# Designing a minibinder against a Paenibacillus ADP-ribose pyrophosphatase

How does a small helical protein grip a surface where acidic, basic and hydrophobic groups lie side by side? This site on a Paenibacillus ADP-ribose pyrophosphatase poses that problem: polar groups that shed water on binding need new partners. All structures and binding effects here are computed, not measured.

The target: MIKEEQPHKYHVLARGVILTDNHLLVAHCIGMDNTFLPGGHVEFHESIRTSLYREINEELGLISEVGPYIGAVEAEHEDEGTYHQEINHIFITKLENADYRKNPESKESHLEFYWIPINEMDRHNLLPQPMRKIIENYINDVEGPFFESTFEEV

The starting 88-residue binder: SRLVRILAQFFSPESAERLAEKAYELIEKLRENGMDDQADEVEEAMDALEPGNRAAVKELGRKAVKYSEELGDEEFILAFAYMLYFAQ

Each candidate is made from the incumbent, the best design so far, and compared with it.

## Helix 4 and the loop after helix 1

What happens with K to H at position 66? Predicted binding is essentially unchanged, and the incumbent stays. Either side chain only grazes the target's S109, which suggests a peripheral position.

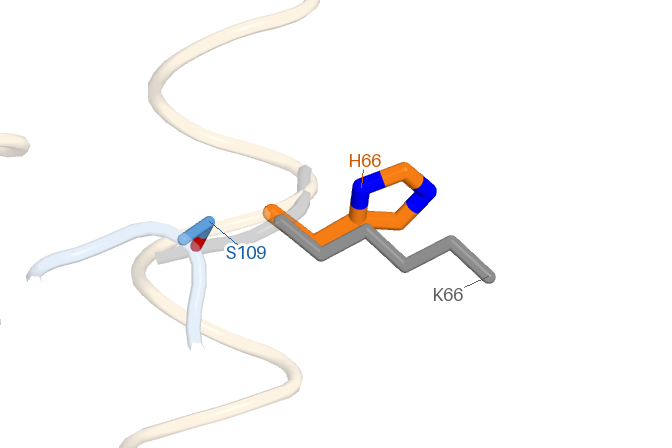
K to H at position 66 near S109, with the old side chain gray, the new one orange and target residues blue. Dashes in these pictures mark polar contacts in a single prediction; some don't hold up in repeat predictions, and the text doesn't count them.

How about S to H at position 12 with R to A at position 54? The candidate is far less likely to bind, by the model, which cannot place it reliably. The binder's S12 rests against the target's T82, while its R54 hydrogen-bonds to H41 and pairs with E43. Alanine can form neither side-chain bond, but the two mutations' effects cannot be separated.

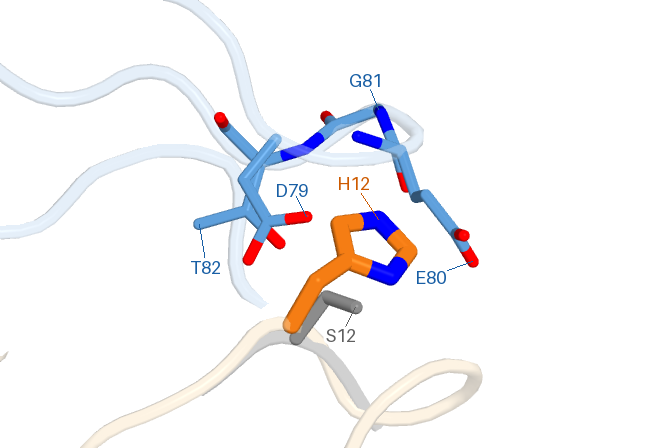
S to H at position 12, overlaid on the earlier pose, near target residues D79, E80 and T82.

## Helix 5 and its surroundings

What follows from I to L at position 77 with Y to F at position 85? The pair underperforms in silico. F85 still lies against the target's C29, M32 and F36, but lacks the hydroxyl that bonds to N34. L77 loses a faint contact with the target's I30. Either loss could contribute.

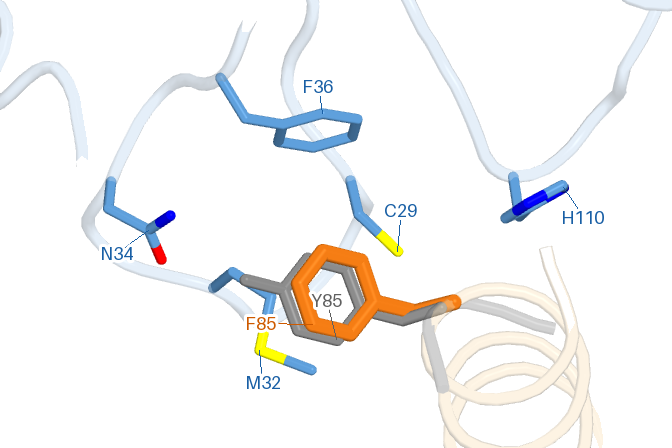
Y to F at position 85, with target residues C29, M32, N34 and F36.

And Q to G at position 9 with Q to R at position 88? Predicted binding weakens. G9 loses a hydrogen bond to the target's K9. R88 keeps the backbone bonds to the target's H41 but brings positive charge near R15, so repulsion may add to the cost.

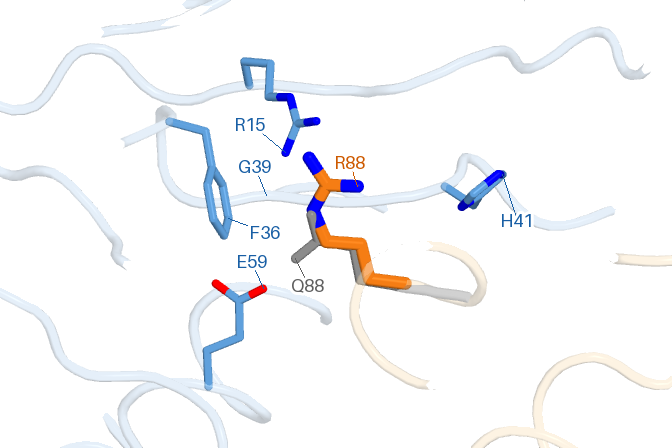
Q to R at position 88, with target residues R15, F36 and H41.

What of L to R at position 84 with Y to I at position 85? This candidate is far less likely to bind, by the model, and has no dependable placement. The original residues cover the target's H110, C29, M32 and F36. A charge and a shorter, branched side chain may suit that surface poorly.

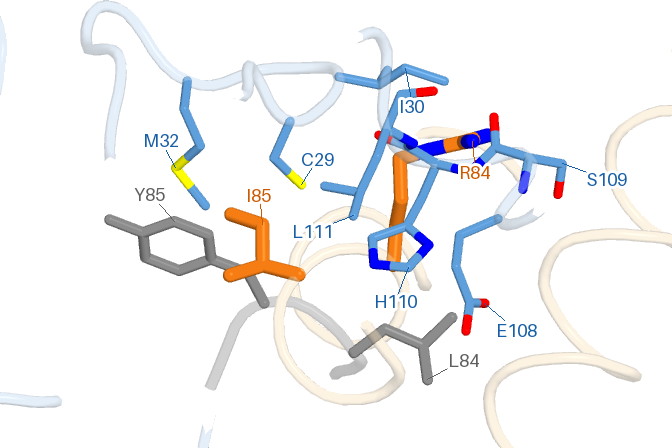
L to R at position 84 and Y to I at position 85, overlaid on the earlier pose, near target residues C29, M32 and H110.

How does R to N at position 18 fare with A to F at position 81? It underperforms in silico. N18 gives up the salt bridge to the target's E80. Where A81 only brushes the target, F81 presses against I30, S109 and H110, but the binder's L78 loses contact with I30.

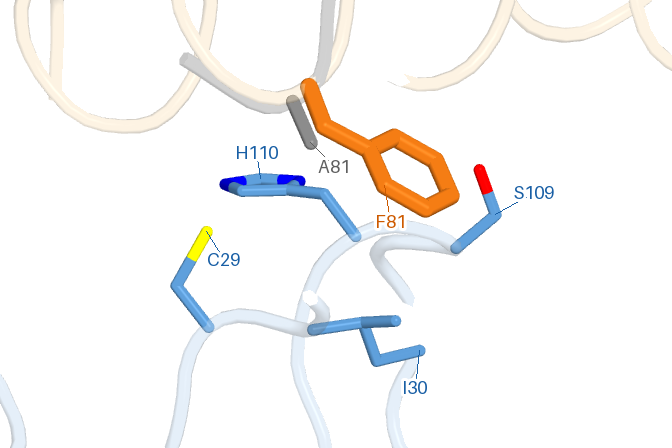
A to F at position 81 in the double mutant, with target residues I30, S109 and H110.

What does A to F at position 81 do alone? It too is predicted to bind more weakly, so this mutation is costly by itself. The ring makes the same contacts, and the binder's L78 again loses the target's I30. Added bulk here probably displaces existing packing.

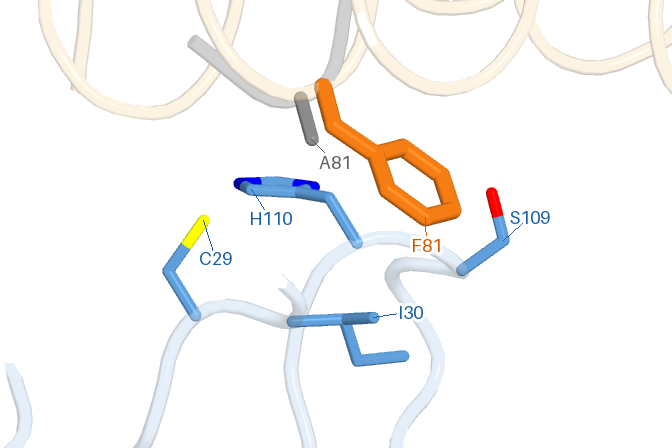
A to F at position 81 alone, with target residues I30, S109 and H110.

## The loop and the charged patches

What comes of S to E at position 12? The candidate is predicted to bind more tightly and becomes the incumbent. E12 keeps serine's contact with the target's T82 and hydrogen-bonds to H8 and the backbone of K9, while the binder's P13 settles against Q6. Glutamate's reach and hydrogen-bond acceptors apparently outweigh the loss of bonds from the binder's S15 and Y82 to the target's D79.

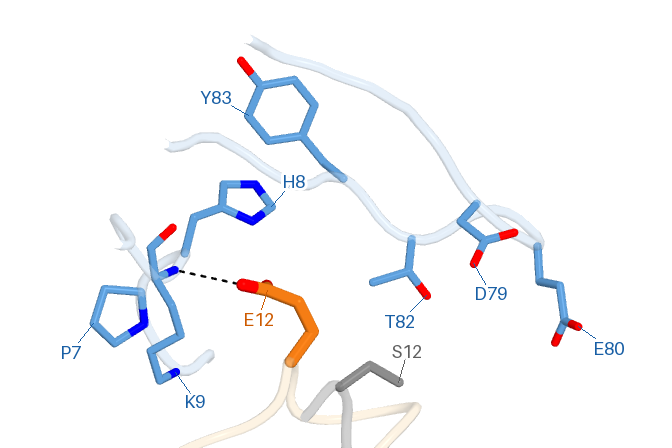
S to E at position 12, with target residues H8, K9 and T82.

How does K to R at position 58 turn out? It underperforms badly in silico. The binder's K58 bridges the target's E55 and E58; arginine pairs with E43 and E55 instead. Both sit near the target's positive R54. The charge is unchanged, so its placement seems to matter.

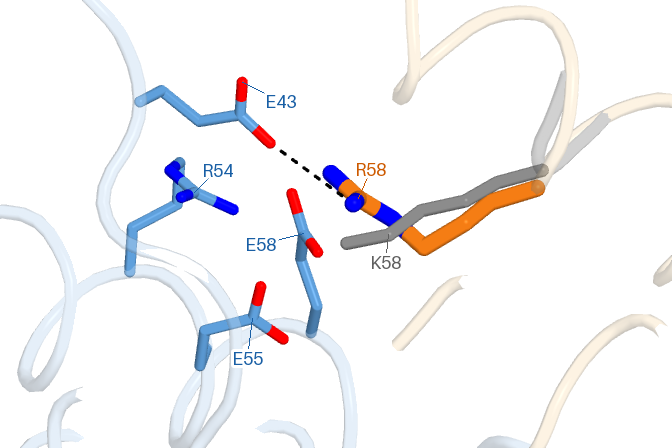
K to R at position 58, with target residues E43, R54, E55 and E58.

What about F to L at position 11? Predicted binding is much weaker. Both residues merely skim the target's K9, yet the binder's E12 loses its bonds to H8 and K9, and P13 leaves Q6. The ring may hold the loop in shape.

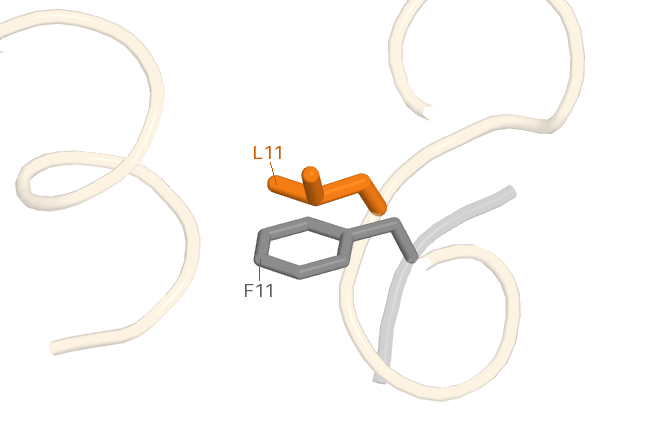
F to L at position 11, with no target residue close enough to draw.

And Q to E at position 88? The candidate is far less likely to bind, by the model. E88 gains a salt bridge with the target's R15 but approaches the acidic E59 and keeps only part of the backbone bonding to H41. The binder's E12 also loses its bond to H8. With opposite charges so close together, a neutral residue may fit best.

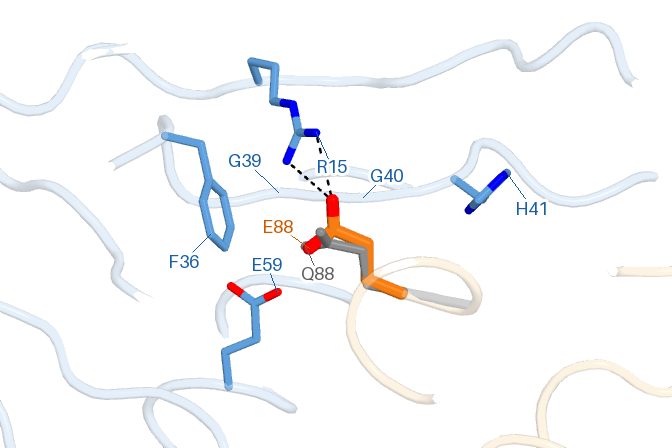
Q to E at position 88, with target residues R15, H41 and E59.

What happens with K to L at position 58? It is predicted to bind much more weakly. Leucine makes no lasting contact, forfeiting the bridges to the target's E55 and E58, and the binder's E12 loses its hydrogen bonds. Taken with the arginine result, this suggests a need for lysine's particular charge and shape.

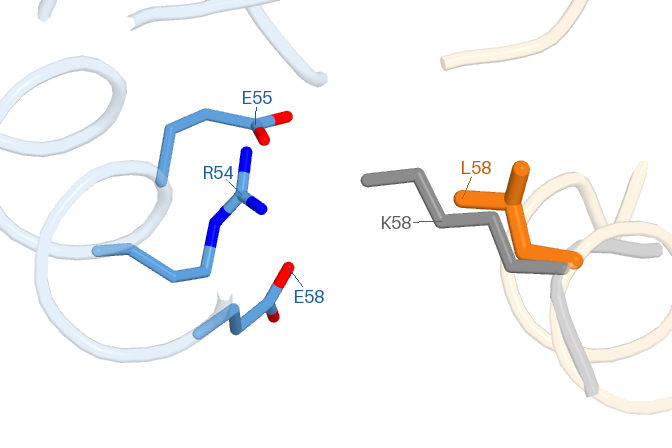
K to L at position 58, with target residues R54, E55 and E58.

## Around the target's D79 and H41

How does F to L at position 86 fare? It outperforms in silico and is carried forward. Leucine stays against the target's H84 but withdraws from D79, which regains its hydrogen bond with the binder's Y82. The smaller side chain may leave that carboxylate more room for polar partners.

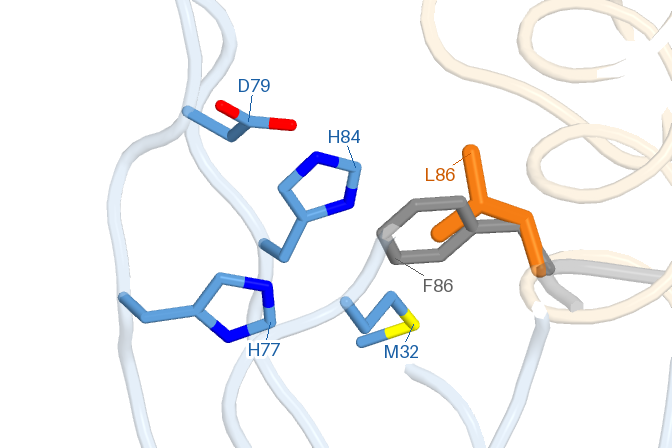
F to L at position 86, with target residues D79 and H84.

What of R to V at position 54? The candidate is less likely to bind, by the model. Valine touches the target's E43 but cannot form arginine's salt bridge, and it loses contact with H41, as does the binder's A87 backbone. Length and positive charge both seem useful here.

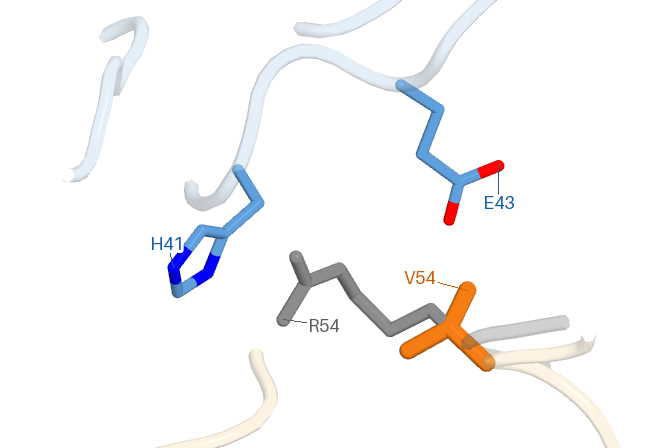
R to V at position 54, with target residues H41 and E43.

And E to H at position 12? Predicted binding weakens. Histidine retains only the contact with the target's T82, as serine did, supporting the inference that glutamate's value lies in reaching H8 and K9.

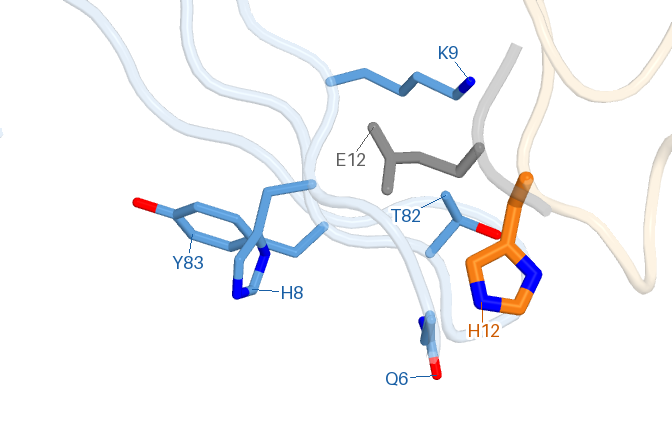
E to H at position 12, with target residues H8, K9 and T82.

What follows from V to F at position 65 with Y to R at position 82? The pair is predicted to bind more tightly and becomes the incumbent. Where valine grazes the target's S109, F65 covers I30, S109 and H110. R82 replaces a hydrogen bond to the target's D79 with salt bridges to D79 and E80. Both changes make chemical sense, but neither is tested alone.

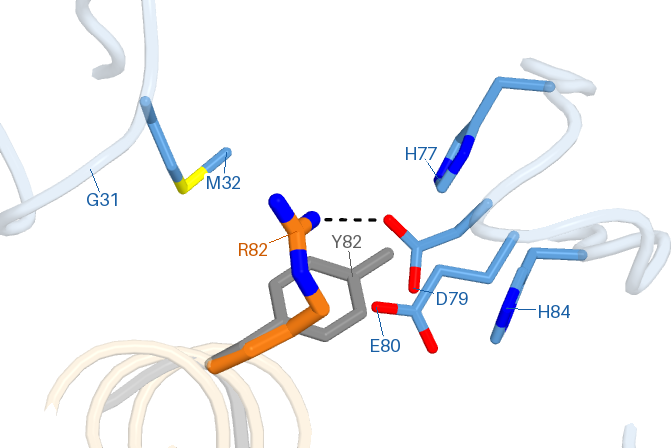
Y to R at position 82, with target residues D79 and E80.

How about Y to M at position 85? It performs about the same in silico and is not kept. Methionine covers the target's C29, M32 and F36 as tyrosine does, so a ring appears dispensable in this incumbent.

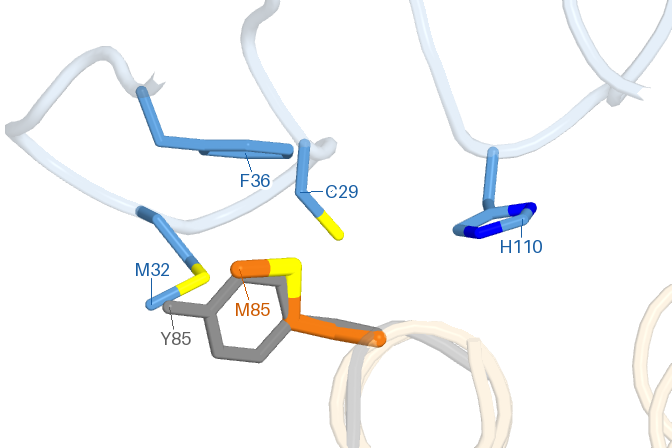
Y to M at position 85, with target residues C29, M32 and F36.

What does R to Q at position 18 do? Predicted binding hardly moves, and the incumbent stays. Glutamine loses the salt bridge to the target's E80 and the hydrogen bond to T82. Perhaps the binder's R82, also paired with E80, makes them redundant.

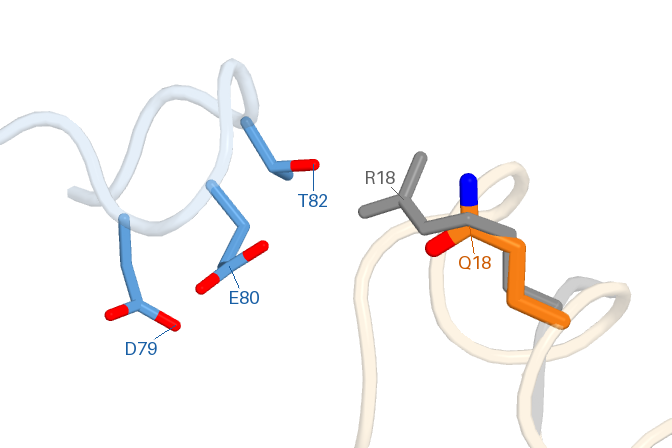
R to Q at position 18, with target residues D79, E80 and T82.

## The whole interface

The best design carries E12, F65, R82 and L86. It far outperforms the start in silico, with a confidently modelled interface.

Its sequence: SRLVRILAQFFEPESAERLAEKAYELIEKLRENGMDDQADEVEEAMDALEPGNRAAVKELGRKAFKYSEELGDEEFILAFARMLYLAQ

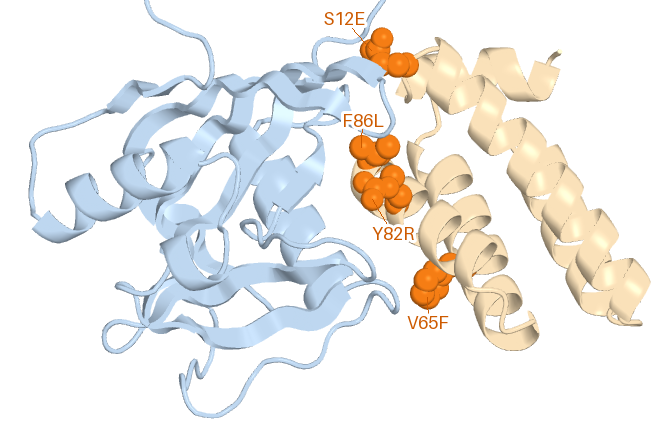
The final complex, with the target pale blue, the binder pale orange and side chains that differ from the start as orange spheres.

What does this target want? The predictions favor carefully placed positive charges on the binder: arginine at 54 for the target's E43, lysine at 58 for E55 and E58, and arginine at 82 for D79 and E80, though that last gain is shared with phenylalanine at 65. They favor glutamate at 12 for the target's H8 and K9, with phenylalanine beside it at 11.

For packing, they favor tyrosine or methionine at 85 against the target's C29, M32 and F36, and leucine at 86 against H84. Neutral glutamine suits position 88, whose backbone bonds to the target's H41. They argue against bulk at 81, charge at 88, short hydrophobic residues at 54, and even a conservative replacement of the lysine at 58.